Scientist: The target is phosphopantetheine adenylyltransferase from Actinomycetes, with this sequence: MIALFPGSFDPFTNGHLDVAQRAAEVADLLIIGVGINPAKRGLIEPARRVALIEEATAHLERVEVVALSGATMDEARRLGAHLIVKGVRGAQDADFEGPQAALNLEVGGVDTWWIPARPGLGHVSSSAVRELLSLKKDISRYVPPALARYLTDNRN

The starting minibinder is: SNYESYEDYLADLKERERLKKIVIPMNPYVDPDSDEEEYKEFRRLIYELLPVHKRIEAYEEEQRKKLGLN

Structure prediction before any mutation:
């Protein structure tokens, strides 16, 4: 069973790493798919995001990282993924992820399974990390070491 | 699943394609950590698209049954 874990991952967080680790334990292959918003510059350039996630997951067996070059449902088909995996941190995430899962299932024919956030990771998010960076606060507790080094080294 | 006319079915086909062209490209990157307005628009478009899609699918399934197709 091949699973796709899609997201912008800008940046990849310890919450994302926990989901990836748990999904990789049950899948034959986990593909972490980096989605790109062509209308916006992100915090981290897409190719760099892929490289940093590869570094952050290098200790995991059966994990691959790719940039998504199209819609999630089409990329799942192209990559041979039988399942989409998403992390949920609570009811708010379910409200946002539910419509997307329905779209992928009803229109794309690809089911989505949710992995609930581990206790202590419910407040970890890319948006929280971006906010802390804008306030010049330490983010090392919320991201893998590779991301912490990159984001710290590239600050003025 | 019943359309009043074939023209109403064609209108839904057009509407589904219009909505798909907008929402499906957003699919790989919009999530709860995105810009709030972008996510609200994504969610709204999905809620417009899914009923249209389901009406079309139900109609097409009924037509296949009438013709003895799978």
């Amino acid at each position: 069973m091949i699973a796709l874990f899609p997201g912008s991952f800008d940046p990849f967080t310890n919450g994302h790493l926990d989901v990836a680790q748990r999904a990789a334990e049950v899948a034959d292959l986990l593909i972490i798919g980096v989605g790109i918003n062509p209308a916006k510059r992100g915090l981290i350039e897409p190719a760099r995001r892929v490289a940093l996630i590869e570094e952050a997951t290098a200790h995991l067996e059966r994990v691959e990282v790719v940039a998504l070059s199209g819609a999630t449902m089409d990329e799942a088909r192209r990559l041979g993924a039988h399942l989409i995996v998403k992390g949920v941190r609570g009811a708010q995430d379910a409200d946002f992820e539910g419509p997307q899962a329905a779209l992928n299932l009803e229109v794309g024919g690809v089911d989505t399974w949710w992995i609930p956030a581990r206790p202590g990771l419910g407040h970890v998010s890319s948006s929280a990390v971006r906010e802390l960076l804008s306030l010049k606060k330490d983010i090392s507790r919320y991201v893998p070491p590779a991301l912490a080094r990159y984001l710290t080294d590239n600050r003025n | 699943s019943n359309y009043e006319s074939y023209e109403d079915y064609l209108a839904d086909l057009k509407e589904r394609e219009r909505l798909k062209k907008i929402v499906i490209p957003m699919n790989p990157y919009v999530d709860p950590d995105s810009d709030e307005e972008e996510y609200k628009e994504f969610r709204r478009l999905i809620y417009e698209l899914l009923p249209v899609h389901k009406r079309i699918e139900a109609y097409e399934e009924e037509q296949r049954k009438k013709l003895g197709l799978n």

Colleague: All structures and changes in binding described here are computed predictions rather than measurements.

Scientist: What does Asp31Tyr, in the binder's loop, do?

Colleague: Computed binding goes down sharply. Asp31 only grazes the target's Ser8, and with tyrosine there the binder cannot be placed reliably. The ring may be too bulky, but there are no trustworthy new contacts to confirm that. The starting sequence remains the working design.

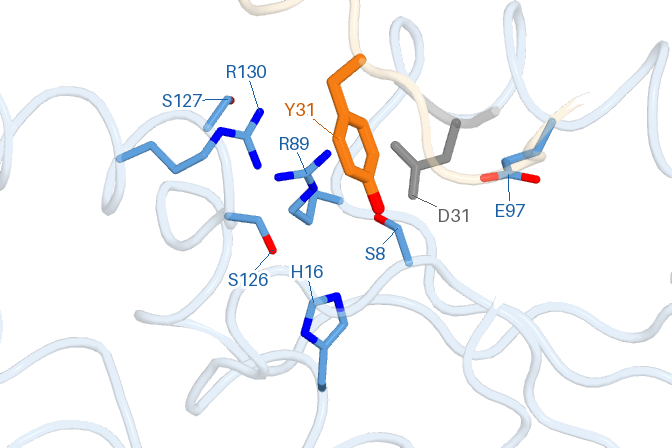
Asp31Tyr is laid onto the starting pose near target Ser8, Arg89 and Glu97, with the old side chain gray, the new one orange and target residues blue. In every panel, a dashed line is a polar contact in that particular model; the discussion ignores those that don't recur across predictions.

Scientist: And Ile24Phe, in the binder's first helix?

Colleague: That sends computed binding up by a large margin. Isoleucine rests on the target's Met73, while phenylalanine also reaches Ala71 and Val107. The larger ring probably covers this nonpolar patch more fully. Nearby, binder Tyr29 gains a hydrogen bond to target Asn37. This mutant becomes the working design.

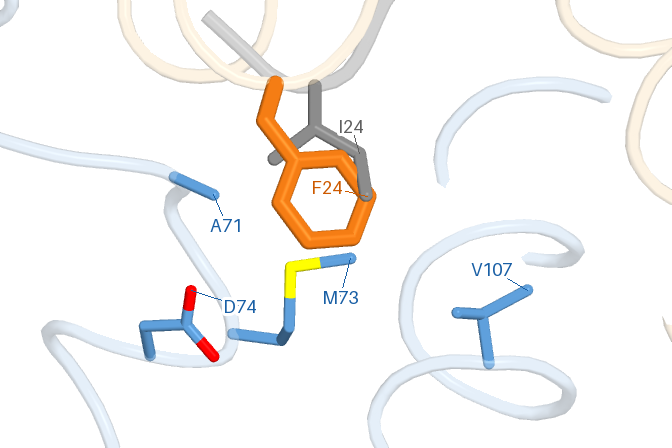
Ile24Phe is shown beside target Ala71, Met73, Asp74 and Val107.

Scientist: With Phe24 in place, how does the loop swap Asp33Thr fare?

Colleague: Computed binding goes down steeply. Aspartate hydrogen-bonds to both the side chain and backbone of the target's Ser127. Threonine still lies against Ser126 and Ser127, and its backbone still bonds to target Arg130, but the bonds to Ser127 disappear. A carboxylate seems to suit these donors better than a short, branched alcohol does.

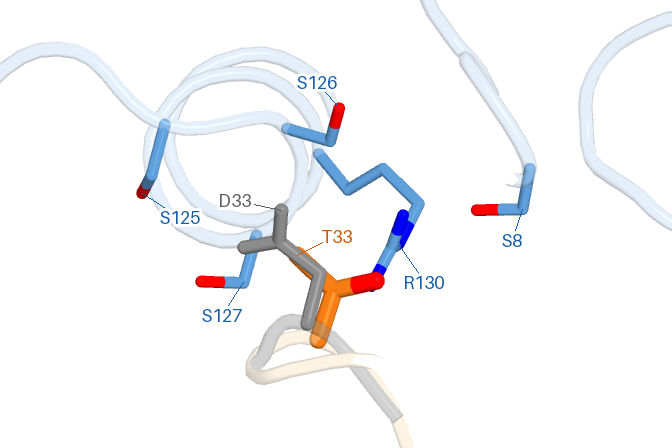
Asp33Thr is shown with target Ser126, Ser127 and Arg130.

Scientist: What about Asp31Tyr again, now alongside Phe24?

Colleague: Once more, computed binding goes far down. In the working design, Asp31 hydrogen-bonds to the backbone and side chain of target Ser8. Tyrosine gives up those bonds and leans on the target's Pro6, Gly7, Ser8 and Lys86. Touching more surface apparently fails to replace well-placed polar bonds.

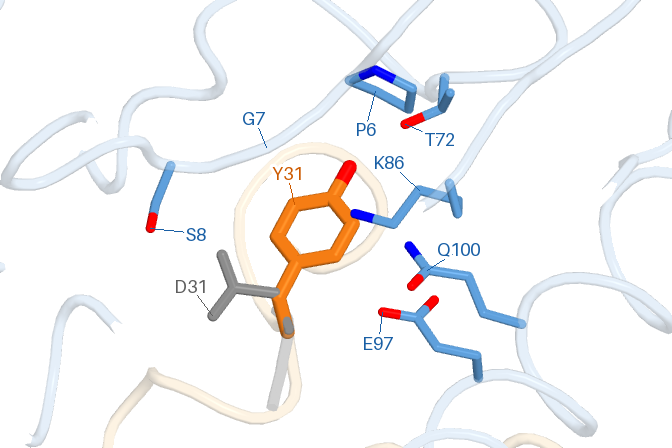
Asp31Tyr is shown among target Pro6, Gly7, Ser8 and Lys86.

Scientist: Suppose the first helix takes Phe24Glu and Asn27Tyr together?

Colleague: The pair drives computed binding down heavily, leaving no dependable pose. Glutamate brings a charge to the nonpolar patch that Phe24 covers. Tyrosine replaces a small amide that hydrogen-bonds to the target's Thr72, Gln100 and Asn104. Either could be harmful, and this mutant cannot separate them.

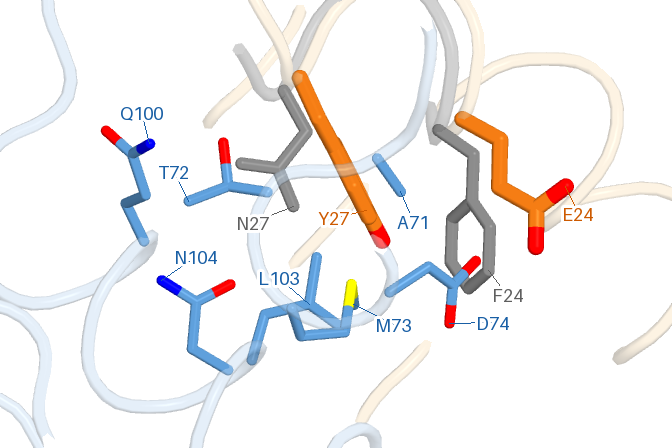
Phe24Glu and Asn27Tyr are shown near target Ala71, Thr72, Met73, Gln100 and Asn104.

Scientist: What happens with Asp33Gly in the loop?

Colleague: Computed binding goes down. Glycine keeps the backbone bond to target Arg130 but has no side chain to engage Ser126 or Ser127. That again suggests the aspartate side chain matters, although the contacts don't explain why glycine costs less than threonine.

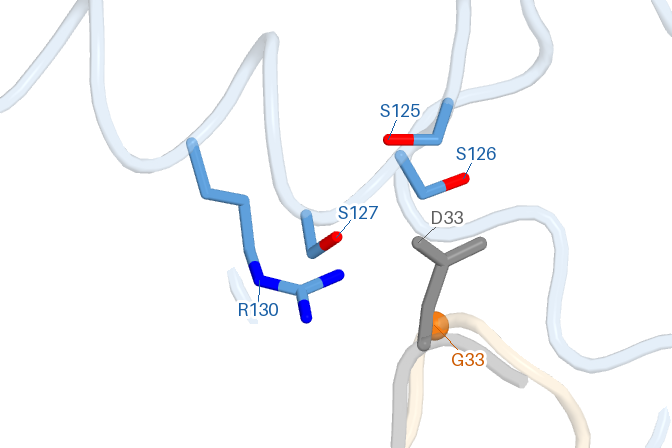
Asp33Gly is shown beside target Ser125, Ser126, Ser127 and Arg130.

Scientist: How about Tyr29Leu, in the same loop?

Colleague: With leucine, computed binding goes down. Both side chains lie along the target loop of Gly35, Ile36 and Asn37, but leucine makes no hydrogen bond to Asn37. Binder Glu38 loses its bond to that residue too. The cause could be the missing bonds or the loss of a flat ring.

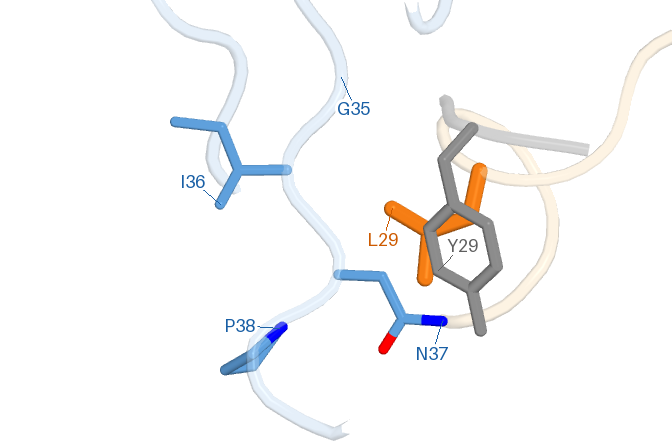
Tyr29Leu is shown against target Gly35, Ile36, Asn37 and Pro38.

Scientist: What does Asn27Tyr do by itself?

Colleague: It takes computed binding down a long way. The ring touches the target's Thr72 and Gln100, but asparagine's hydrogen bonds to those residues and Asn104 are gone. Binder Pro28, Tyr29 and Asp31 also lose contacts. A bulky residue at this polar site seems to disturb the adjoining loop as well.

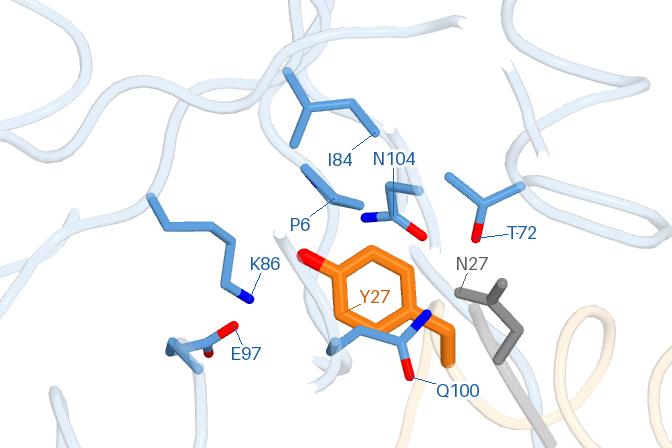
Asn27Tyr is shown among target Thr72, Glu97, Gln100 and Asn104.

Scientist: And Asn27Lys combined with Leu50Arg, in the binder's second helix?

Colleague: Computed binding goes down greatly, and the binder's placement becomes uncertain. Lysine is long and charged, an unlikely match for asparagine's compact bonding pattern. Leu50 sits against target Glu106, where arginine could in principle pair with the acid, but no reliable structure shows this. Neither swap can be blamed individually.

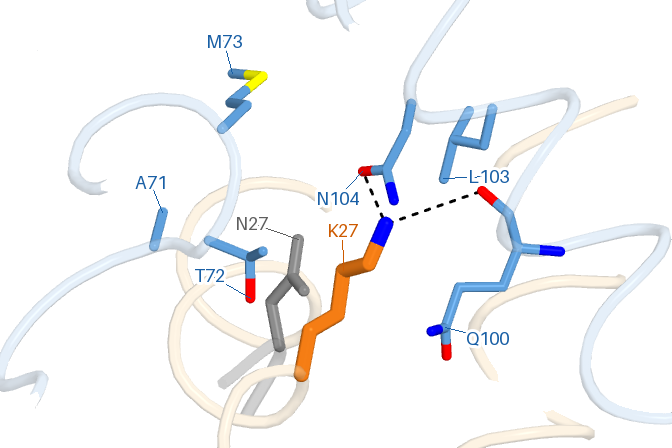
Asn27Lys is shown near target Thr72, Gln100 and Asn104.

Scientist: What comes of Pro28Gln, at the start of the binder's loop?

Colleague: The swap brings computed binding down. Proline nestles against the target's Leu68 and Gly70. Glutamine keeps Leu68, reaches Gly35 and hydrogen-bonds to the Ile36 backbone, while its own backbone bonds to Thr72. However, binder Tyr29 loses its bond to target Asn37. Proline's rigidity may be worth more than the added bonds.

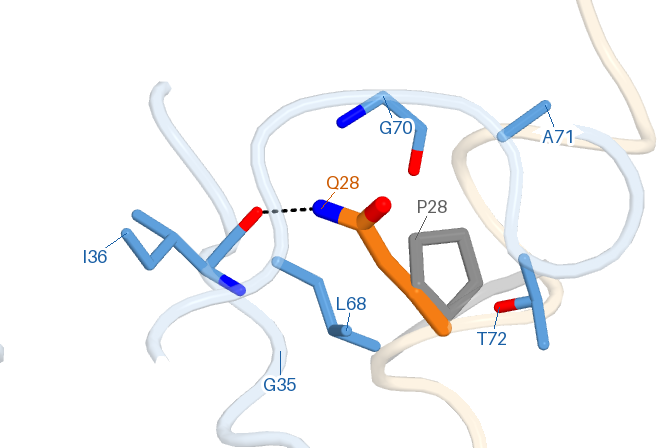
Pro28Gln is shown with target Gly35, Ile36, Leu68, Gly70 and Thr72.

Scientist: And Pro32Leu, further along the loop?

Colleague: Here too, computed binding goes down. Leucine touches the same target residues as proline, namely Asp93, Phe96 and Glu97, so the contacts offer no explanation. Proline restricts the backbone and may help hold the loop in shape.

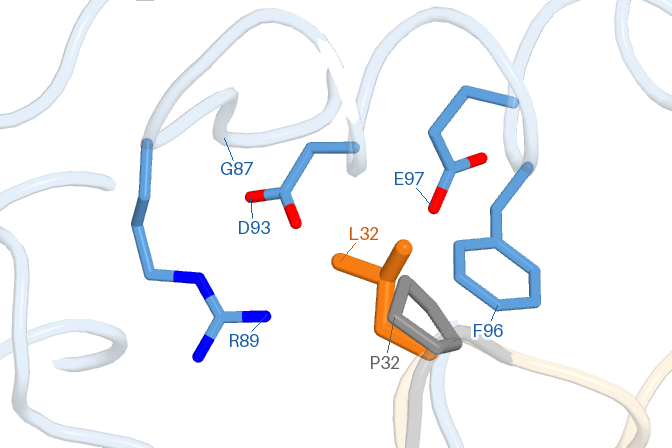
Pro32Leu is shown beside target Asp93, Phe96 and Glu97.

Scientist: How does Asn27Asp compare with the working design?

Colleague: Its computed binding goes down. Aspartate is nearly the same shape and still hydrogen-bonds to target Thr72 and Gln100, but the bond to Asn104 is lost. Asparagine's side chain can both donate and accept hydrogen bonds, whereas aspartate's only accepts and adds a charge. The site appears to prefer the neutral amide.

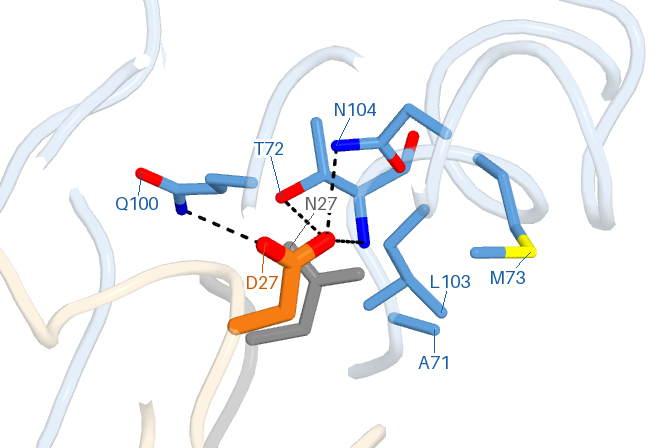
Asn27Asp is shown with target Thr72, Gln100 and Asn104.

Scientist: What if Asn27Ser comes with Asp33Leu?

Colleague: Computed binding goes down, and the binder shifts on the target. Serine bonds to target Thr72 but no longer to Gln100 or Asn104. Leucine leaves the target's Ser127 and Arg130 for His16, Gly87 and Arg89, and binder Asp31 loses its bonds to target Ser8. Both swaps remove polar contacts, so their shares are unclear. The working design still carries only Ile24Phe.

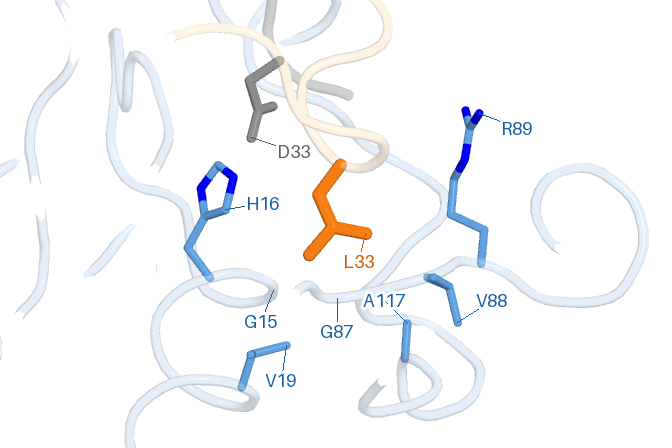
Asp33Leu is shown near target His16, Gly87 and Arg89, with the old binder laid onto the new pose.

Scientist: What about Tyr39Leu, in the second helix?

Colleague: Computed binding goes up. Tyrosine rests on target Phe96 and hydrogen-bonds to the Asp95 backbone, while leucine keeps only the Phe96 contact. Elsewhere, binder Asp33 gains a salt bridge with target Arg89, and the backbone of binder Val30 bonds to target Gln100. Perhaps the smaller side chain lets the loop settle better. Leu39 joins the working design.

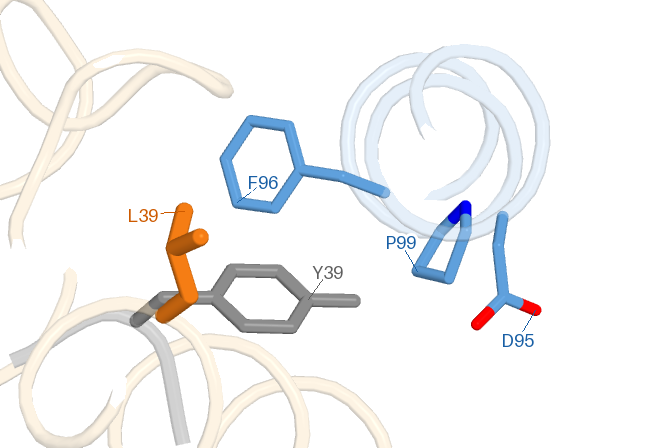
Tyr39Leu is shown beside target Asp95, Phe96 and Pro99.

Scientist: On that background, what does Tyr29His do?

Colleague: Computed binding holds about level. Histidine lies along target Gly35, Ile36 and Asn37 without tyrosine's hydrogen bond to Asn37. Leucine also lacks that bond and fares worse, so a flat ring may matter more than the bond, though the backgrounds differ. The working design keeps Tyr29.

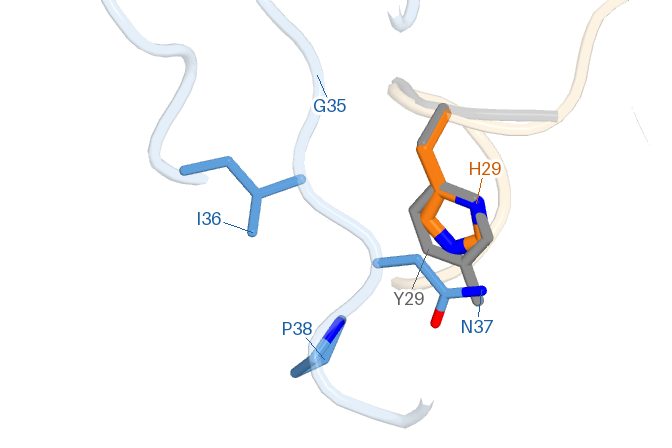
Tyr29His is shown against target Gly35, Ile36, Asn37 and Pro38.

Scientist: And Leu39Gln with Lys54Arg, both in the second helix?

Colleague: Together they move computed binding up. Glutamine touches target Phe96 as leucine does. Lysine only brushes target Glu106, whereas arginine forms a salt bridge with it, and binder His53 now rests against it too. Some contacts fade, including binder Val30's bond to target Gln100. The salt bridge is a plausible cause, but neither swap appears alone. Both are carried forward.

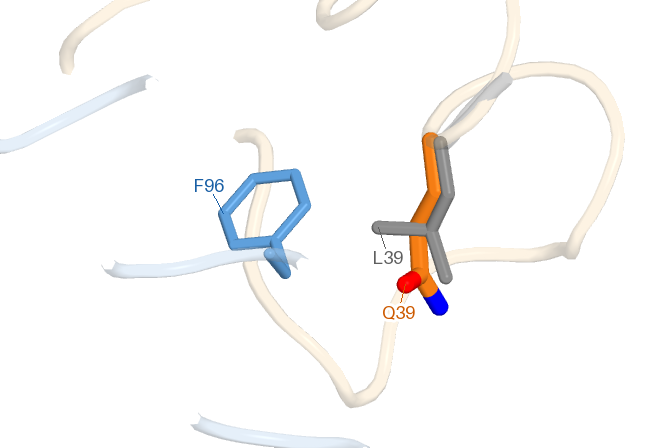
Leu39Gln is shown beside target Phe96.

Scientist: Which design is best overall?

Colleague: The one with Ile24Phe, Tyr39Gln and Lys54Arg relative to the start, whose predicted binding is far stronger. Its sequence is: SNYESYEDYLADLKERERLKKIVFPMNPYVDPDSDEEEQKEFRRLIYELLPVHRRIEAYEEEQRKKLGLN

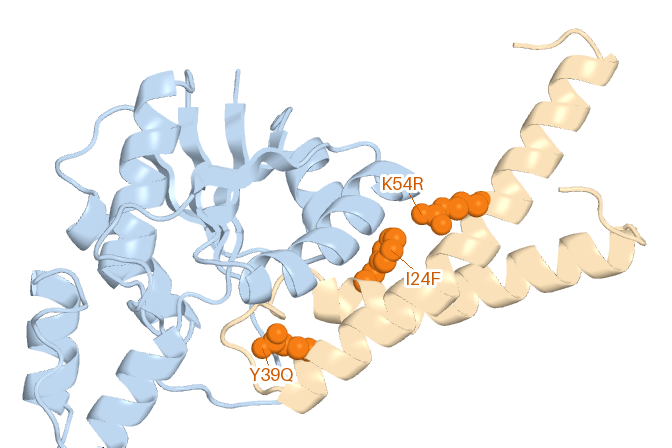
The whole final complex shows the target in pale blue and the binder in pale orange, with side chains that differ from the start as orange spheres.

Scientist: So what does this target want from a binder?

Colleague: The predictions favor a large nonpolar ring at binder position 24, covering the target's Ala71, Met73 and Val107. They also favor compact polar anchors on the binder: Asn27 among target Thr72, Gln100 and Asn104, Asp31 at target Ser8, and Asp33 at target Ser127 and Arg89. The binder's loop does best with prolines at 28 and 32 and a flat ring, tyrosine or histidine, at 29.

In the second helix, they favor something smaller than tyrosine at 39 against target Phe96, with the best result pairing glutamine there with an arginine at 54 facing target Glu106. They argue against bulk at 27 or 31, charge at 27, and trading away Asp33 or either of those prolines, even when the replacement reaches new parts of the target.